# Designing a minibinder against an Acinetobacter TIR domain protein

The target is a Toll/interleukin-1 receptor (TIR) domain-containing protein from Acinetobacter, and the starting design is an 83-residue minibinder. All structures and binding effects described here are predictions, not measurements.

Target sequence: MTEKTKIFISYSHKNENHFLALMAHLNAIAKYNNLEIFTDQIVDIGQDLDETIQNNLKNAHMVVCIVSTDYLNSDYCVRKELEIAVEKQVIDNTKIFPIIAEECIWKRTYFGNIKCAPKDGVPVSKYENIESTYLTIVDQLMNQIERNREVEAEKKKRA

Starting design: DKKLAKLKKMKKKAEQILKQLQKLIEEDEQEEEEEGYGDDGDEDSDDEKKEAKKIFRFNKYMYKFLKRLYKRIQRQIKKALDD

Modelled complex:
């Protein structure tokens, strides 16, 4: 398996501290684990922001959502990113990996029936050390990626 | 065949998510009816009501979006069966 696993990070820019903490650990391992990471912050000057984001989401194998009240209230995150991700989950079985960053009403939303990080849905903000919490989350994310790669390899053998 | 089997799998997945969202919407509507408009108490109470209304809209938007996708899948299944 030589193809990179494509991961899109969906987050509200009001939660940039959470995004940066996640990316510090994820970037450190991305090259060695064959990961390609996309966000709305990686758009060349002069390109259509919406079209680039939609193309990256359509190609993503996994969508990581940094969930907070700001995320849930963001029309852009919900209508431009999450809706596409859920459509791809239906059509292509794309995996959605929610991270509960801040205390919010996530249980009363679509996310309430999906296994979320950290464990038991305790928000990252409730942990003493956010950086070490995101390290643990990145370990969980890598375990999910490895399981997904094993499933895809098994499908190719049976095909 | 394989196309029809894939479409039926997509239909089942969409149905599962729609049932979840429908339940959440029904629970939100029940809470809205029971709560009614209360008098202005404090800022925390008003903020909680505003967040609840936004979550209710979130669930409704997601439901409408997935309902359209579900209907498109149903049409594709019907078309595949007619062929």
């Amino acid at each position: 398996m030589t193809e990179k696993t494509k991961i899109f990070i969906s987050y509200s820019h009001k939660n940039e501290n959470h995004f940066l903490a996640l990316m510090a650990h994820l970037n450190a391992i991305a090259k060695y684990n064959n990961l390609e990471i996309f966000t709305d912050q990686i758009v060349d000057i002069g390109q259509d922001l919406d079209e680039t984001i939609q193309n990256n989401l359509k190609n993503a194998h996994m969508v990581v959502c940094i969930v907070s009240t700001d995320y849930l209230n963001s029309d852009y995150c919900v209508r431009k990113e999450l809706e596409i991700a859920v459509e791809k989950q239906v059509i292509d079985n794309t995996k959605i990996f929610p991270i509960i960053a801040e205390e919010c009403i996530w249980k009363r939303t679509y996310f309430g029936n999906i296994k979320c990080a950290p464990k038991d849905g305790v928000p990252v903000s409730k942990y003493e050390n956010i950086e070490s919490t995101y390290l643990t989350i990145v370990d969980q994310l890598m375990n999910q990626i490895e399981r997904n790669r094993e499933v895809e390899a098994e499908k190719k053998k049976r095909a | 065949d394989k196309k029809l089997a894939k479409l039926k799998k997509m239909k089942k997945k969409a149905e599962q998510i729609l049932k979840q969202l429908q339940k959440l919407i029904e629970e939100d509507e029940q809470e809205e009816e029971e709560e009614g408009y209360g008098d202005d108490g404090d800022e925390d109470s008003d903020d909680e009501k505003k967040e609840a209304k936004k979550i209710f809209r979130f669930n409704k938007y997601m439901y409408k979006f997935l309902k359209r996708l579900y209907k498109r899948i149903q049409r594709q299944i019907k078309k595949a069966l007619d062929d």

The binder meets the target with two helices. Along the first, Met10 and Ala14 rest against target Val90, Ile17 meets target Tyr110, and Asp28 and Glu31 form salt bridges with target Arg108. Along the second, Phe58, Met62, Phe65, Leu66 and Leu69 cover a target stretch that includes Leu82, Glu83, Val86, Glu87 and Val90. Binder Asn59 hydrogen-bonds to the backbone of target Arg108.

Each variant is built on, and compared with, the current lead, meaning the best design so far. Every change is to the binder.

## M10Y + N59L

When M10Y + N59L is introduced into the starting design, predicted binding is greatly weakened. The variant cannot be placed reliably, so its contacts are unknown. Tyrosine may crowd target Val90 and Ile91, where Met10 lay, and leucine's side chain cannot replace Asn59's hydrogen bond. Either could be responsible.

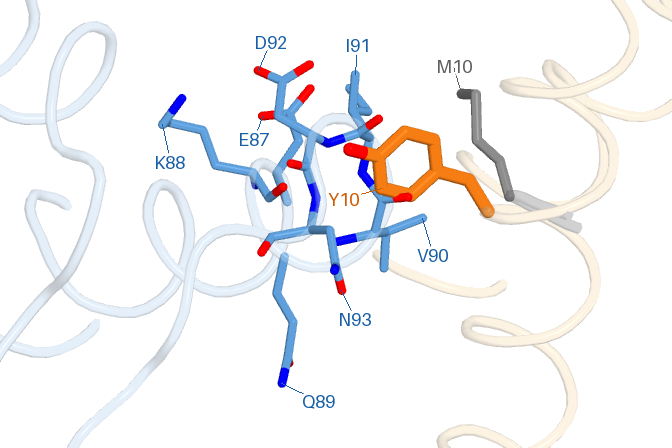
M10Y laid onto the earlier design's pose near target Val90 and Ile91, with the old side chain gray, the new one orange and target residues blue. These views use one predicted model apiece and draw its polar contacts as dashes; the text follows the consensus of the predictions, so the two can differ.

## N59Q + M62K + F65E

Probably, N59Q + M62K + F65E leaves the binder holding the target far less tightly. Again no trustworthy pose emerges. Glutamine lengthens the hydrogen-bonding side chain at 59, lysine puts charge where Met62 touched target Val86, and glutamate replaces a ring lying against target Glu83 and Glu87. Repulsion there is plausible, but the three effects cannot be separated.

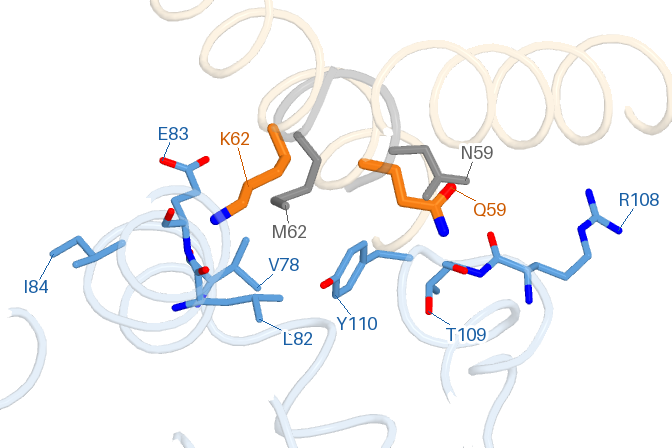
M62K and N59Q laid onto the earlier design's pose near target Leu82, Glu83, Arg108 and Tyr110.

## Y61S

The predicted binding outcome for Y61S, against the starting design, is a gain. On the second helix, Tyr61 only grazed target Arg79 and Glu83, whereas serine hydrogen-bonds to Glu83. A short hydroxyl side chain apparently suits this charged spot better than a long ring, even though binder Lys13 loses its packing against target Gln89. The variant becomes the current lead.

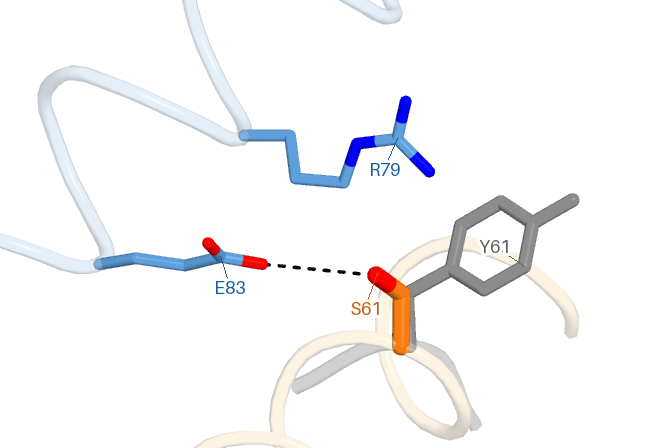
Y61S beside target Arg79 and Glu83.

## M10Q + M62L

M10Q + M62L is a predicted gain for binding. Gln10 keeps methionine's contacts with target Val90 and Ile91, and its amide adds a hydrogen bond to the Ile91 backbone. Leu62 stays against target Glu83 and Val86 while trading Leu82 for Tyr110, and binder Phe58 picks up target Leu72. Either change could explain the gain, and both are carried forward.

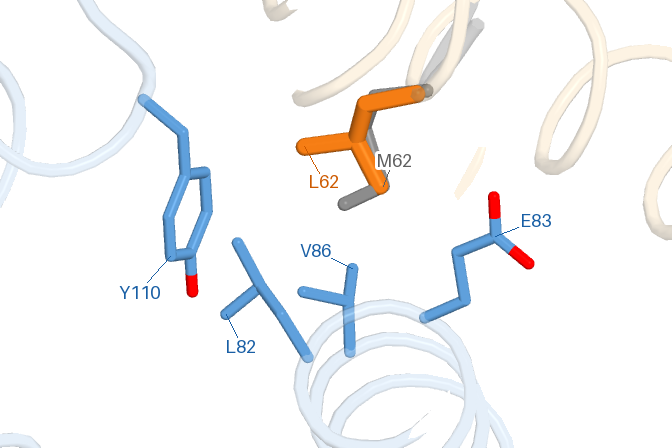
M62L among target Leu82, Glu83, Val86 and Tyr110.

## E31L + L62V

Once E31L + L62V is introduced, the design is expected to be a weaker binder. Leu31 gives up the salt bridge to target Arg108. Val62, apparently too short, loses leucine's contacts with target Glu83, Val86 and Tyr110, and binder Leu66 also leaves Val86. New hydrogen bonds from binder Gln20 to the target backbone do not seem to compensate, and the lead stands.

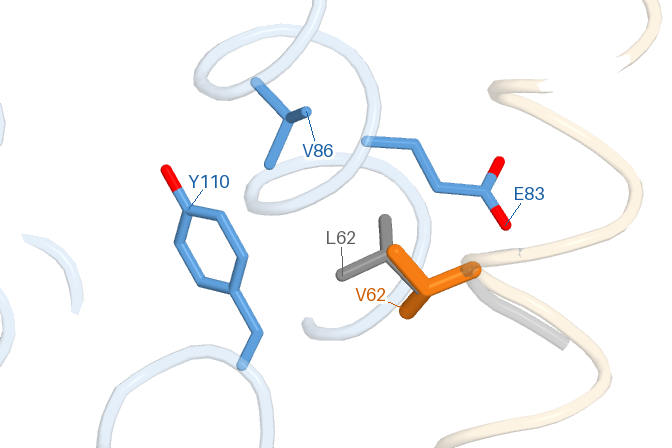
L62V near target Glu83, Val86 and Tyr110.

## K13T

When K13T is introduced into the current lead, predicted binding is essentially unchanged. Threonine still touches target Val90 but loses lysine's hydrogen bond to target Asn93, suggesting that this first-helix bond contributes little. Lys13 stays.

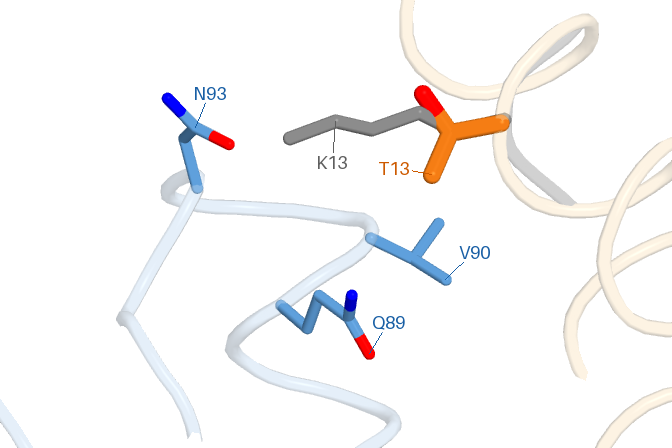
K13T near target Gln89, Val90 and Asn93.

## K3R + D46R + F65Y

Probably, K3R + D46R + F65Y leaves the binder holding the target about as tightly. Positions 3 and 46 have no lasting target contact before or after. Tyr65 keeps the ring against target Glu83 and Glu87 and adds a hydrogen bond to Glu87, which may merely replace bonds to water. None of these changes is kept.

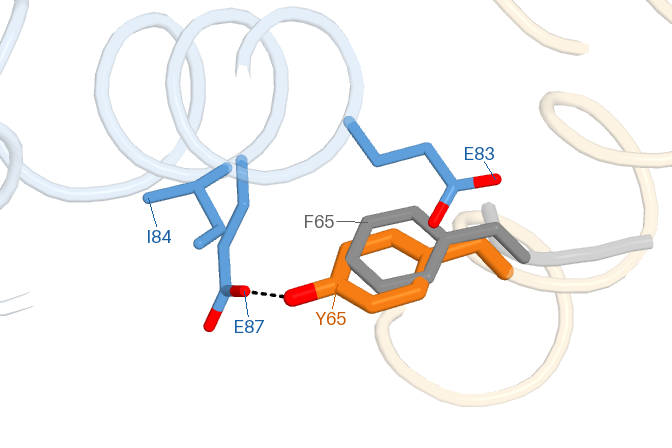
F65Y beside target Glu83 and Glu87.

## F65Y + L69F

The computed outcome for F65Y + L69F, relative to the current lead, is a wash. Tyr65 again bonds to target Glu87. Phe69 retains leucine's contacts with target Glu87 and Val90 and also reaches Ile91. The site seems to have room for a ring without rewarding it, so the lead is unchanged.

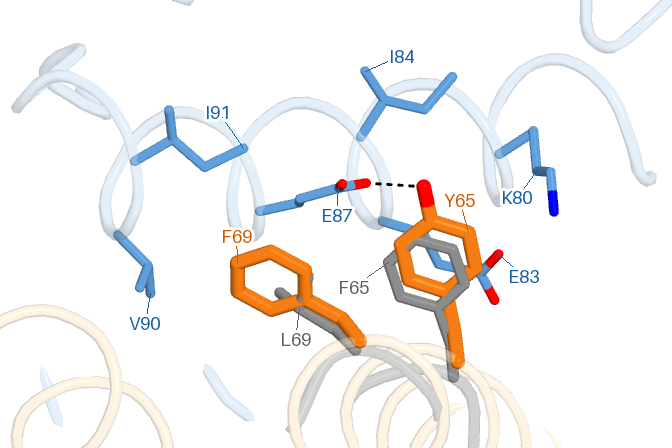
F65Y and L69F along target Glu83, Glu87, Val90 and Ile91.

## Q20N + D28M + D83Q

Q20N + D28M + D83Q is a modelled gain for binding. Asn20 touches target Asn113 as glutamine did, and binder position 83, at the chain's end, stays clear of the target. Met28 exchanges a salt bridge with target Arg108 for packing against it, which arginine's long side chain allows. These contacts do not clearly explain the gain. All three changes enter the lead.

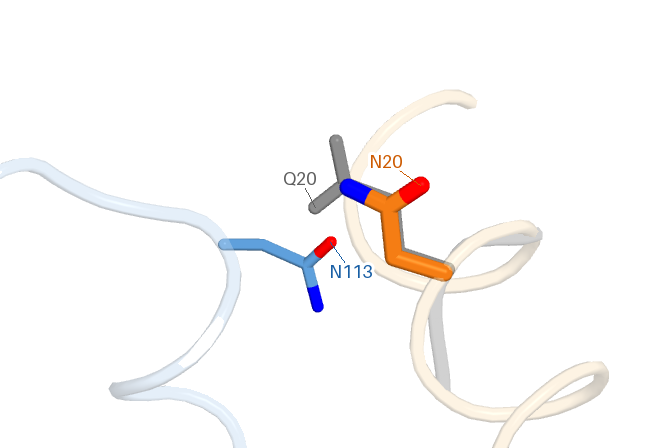
Q20N beside target Asn113.

## I17F

Once I17F is introduced, the design becomes a weaker binder in the prediction. On the first helix, Ile17 rested against target Tyr110, whereas phenylalanine lies against target Val86, Gln89 and Val90. The ring may be too bulky for isoleucine's place between the chains, and touching more residues need not mean fitting better. Ile17 is retained.

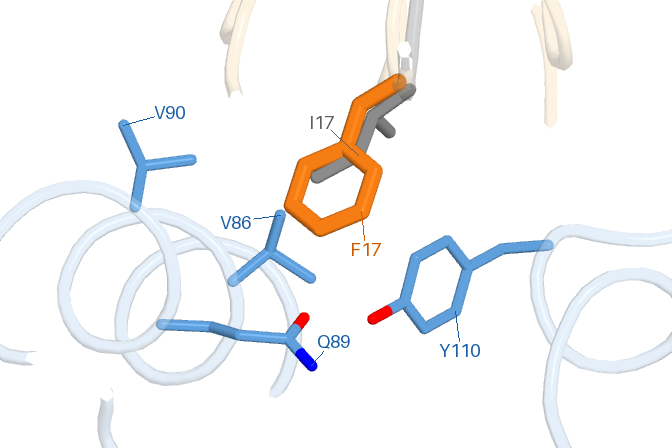
I17F among target Val86, Gln89, Val90 and Tyr110.

## K11E + E31Y + F65Y

When K11E + E31Y + F65Y is introduced, modelled binding stays about level. Position 11 remains out of contact, Tyr31 only brushes target Arg108, and Tyr65 bonds to target Glu87. Binder Phe58 loses target Arg79. The Glu31 salt bridge may be dispensable, which would point to Val62 in the E31L + L62V loss, although Tyr65 could be compensating here. The lead stands.

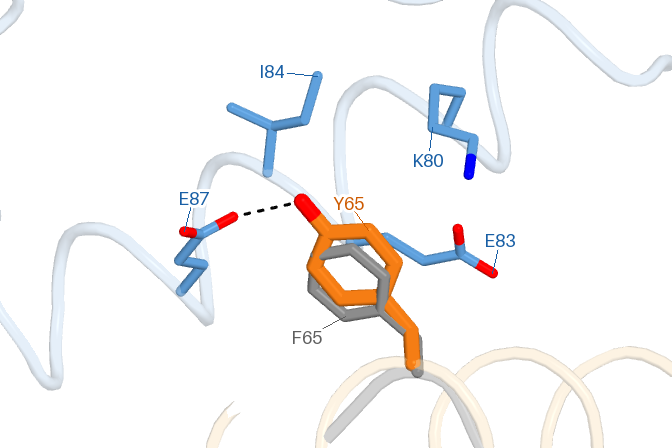
F65Y next to target Glu83, Ile84 and Glu87.

## K54Y + N59Y

Probably, K54Y + N59Y leaves the binder holding the target much less tightly. Tyr54 keeps lysine's contact with target Asn73 and adds a hydrogen bond to Asp75. Tyr59 swaps the bond to the target Arg108 backbone for bonds to Thr109 and the Tyr110 backbone. However, binder Ile17 and Leu21 lose target Tyr110, and binder Phe58 loses target Thr109. The new rings plausibly disturb the surrounding packing, and neither is kept.

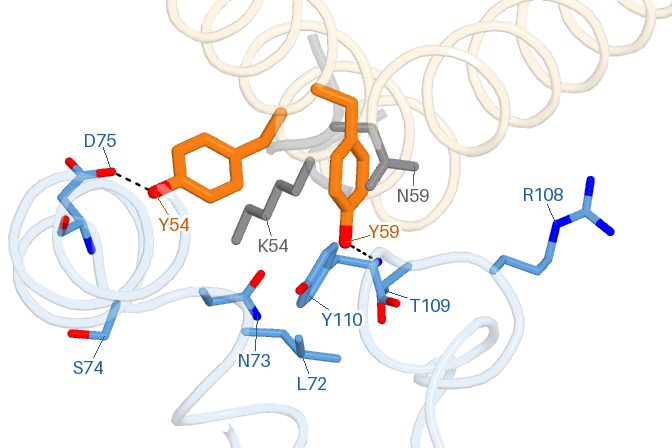
N59Y and K54Y near target Asn73, Asp75, Arg108, Thr109 and Tyr110.

## K54G + I55A + L66I

The predicted outcome for K54G + I55A + L66I, against the current lead, is a gain. Gly54 largely gives up target Asn73, and Ala55 sheds most of isoleucine's contact with target Leu72, Arg108 and Thr109. Ile66 still meets target Val86. Meanwhile binder Ile17, Phe58 and Asn59 gain target Val86, Phe111 and Thr109, respectively, though Phe58 loses Arg79. Removing bulk may let the helices seat better, but no single change can be credited. All three are carried forward.

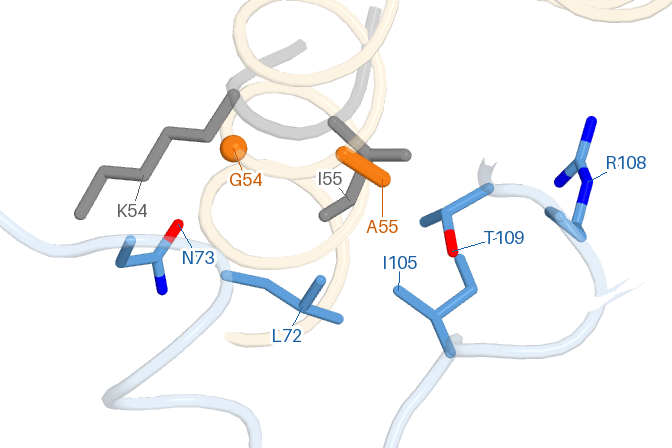
I55A and K54G near target Leu72, Asn73, Ile105, Arg108 and Thr109.

## L21F + A55Q

L21F + A55Q is a large predicted loss for binding. Phe21 touches target Tyr110 as leucine did, and Gln55 presses on target Ile105 and Thr109, which alanine hardly reached. Binder Ile17 loses target Val86, binder Met28 loses target Arg108, and binder Asn59 loses a bond to the target Tyr110 backbone. Added bulk at either position may unseat the binder, and the lead stands.

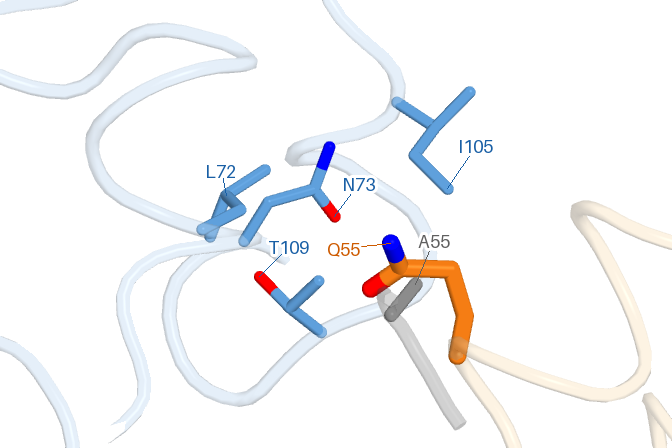
A55Q beside target Ile105 and Thr109.

## E51D

Once E51D is introduced, the design is predicted to bind neither more nor less tightly. On the second helix, Glu51 hydrogen-bonds to target Thr69 and the Ile105 backbone, while the shorter aspartate scarcely reaches either. These peripheral bonds seem to matter little. Glu51 remains.

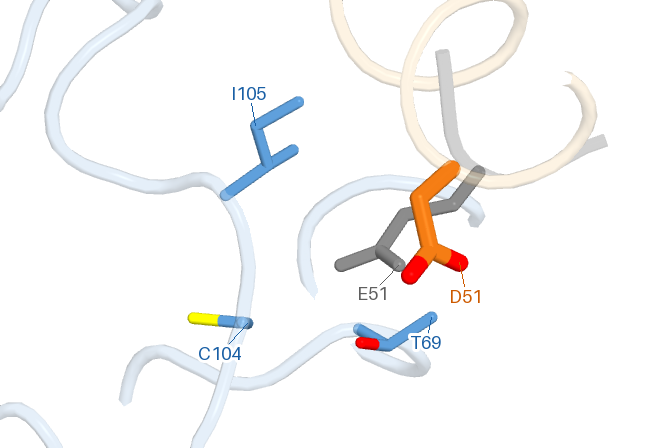
E51D near target Thr69 and Ile105.

## L24D + F65Y

When L24D + F65Y is introduced, predicted binding hardly moves. Asp24 keeps leucine's contact with target Arg108 but loses Thr109, and Tyr65 bonds to target Glu87. Binder Arg57 gains a salt bridge to target Asp75 and binder Phe58 packs more widely, while binder Asn59 and Ser61 each lose a contact. These shifts may cancel, and the lead is unchanged.

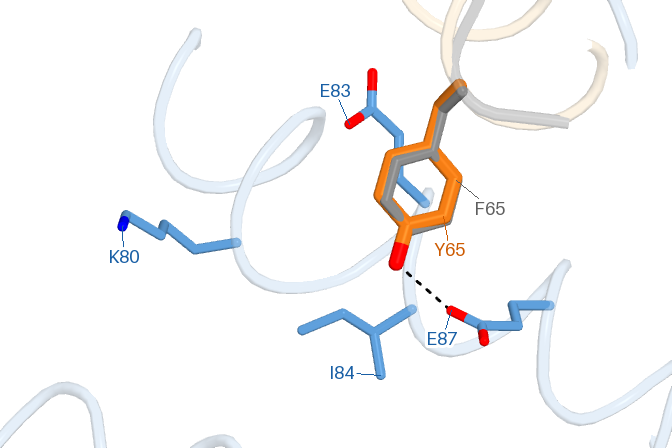
F65Y alongside target Glu83 and Glu87.

## K13L + L24E + L69H

Probably, K13L + L24E + L69H leaves the binder holding the target far more weakly. Leu13 lies against target Gln89 and Val90 without lysine's hydrogen bonds. Glu24 forms a salt bridge with target Arg108 but loses Thr109. His69 hydrogen-bonds to target Glu87 while abandoning Val90 and Ile91. Since Thr13 and Asp24 were tolerated, lost hydrophobic cover at 69 is the likeliest cause, though it is not isolated. The lead stands.

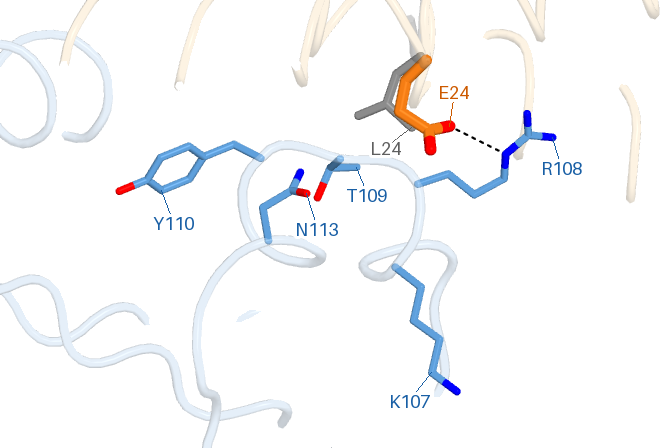
L24E near target Arg108 and Thr109.

## E31Y + F65Y

The modelled outcome for E31Y + F65Y, compared with the current lead, is a wash. Tyr31 loses the salt bridge and makes no lasting target contact, Tyr65 bonds to target Glu87, and binder Ser61 slips off target Arg79. Again the exchange of polar interactions appears to make little difference, and neither change is kept.

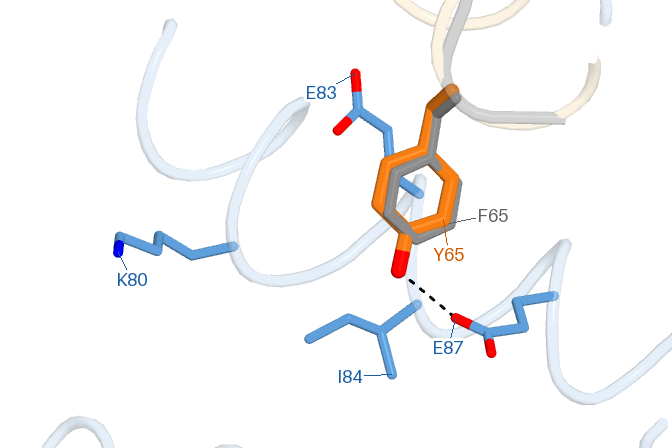
F65Y near target Lys80, Glu83 and Glu87.

## The resulting design

The best design overall is the K54G + I55A + L66I variant, which also carries Y61S, M10Q + M62L and Q20N + D28M + D83Q. It is predicted to bind far better than the start, with a confidently modelled interface.

Final design: DKKLAKLKKQKKKAEQILKNLQKLIEEMEQEEEEEGYGDDGDEDSDDEKKEAKGAFRFNKSLYKFIKRLYKRIQRQIKKALDQ

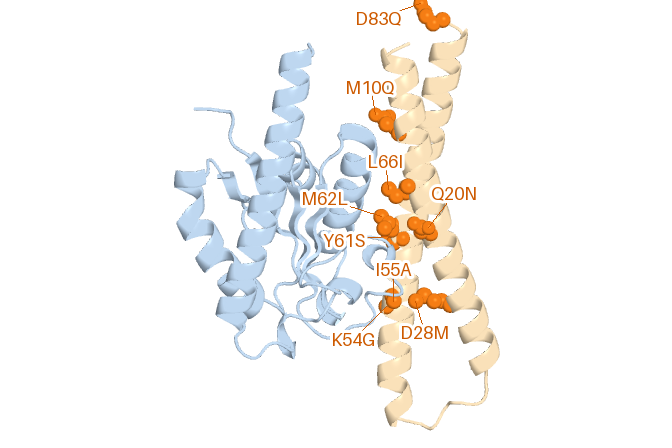
The whole final complex, with the target pale blue, the binder pale orange and side chains that differ from the start as orange spheres.

## What this target wants from a binder

The predictions favor well-fitted hydrophobic side chains over target Val86, Val90, Ile91 and Tyr110: on the binder, isoleucine at 17, leucine at 21 and 62, isoleucine at 66, and leucine or phenylalanine at 69. Binder Phe58, never varied, covers target Leu72, Leu82, Thr109 and Phe111, and either phenylalanine or tyrosine serves at 65.

Among polar residues, they favor binder Ser61 facing target Glu83, and binder Asn59 bonding to the backbone of target Arg108 and Tyr110. Every replacement of Asn59 accompanies a large predicted loss, although always alongside other changes. Gln10, Met28 and small residues at 54 and 55 belong to favored combinations, while the polar bonds from binder positions 13, 31 and 51 appear negotiable.

The predictions argue against phenylalanine at 17 and, less certainly, against rings at 10, 21 or 54, glutamine at 55, valine or lysine at 62, glutamate at 65 and histidine at 69. They do not favor adding a hydrogen bond or salt bridge at the expense of existing packing.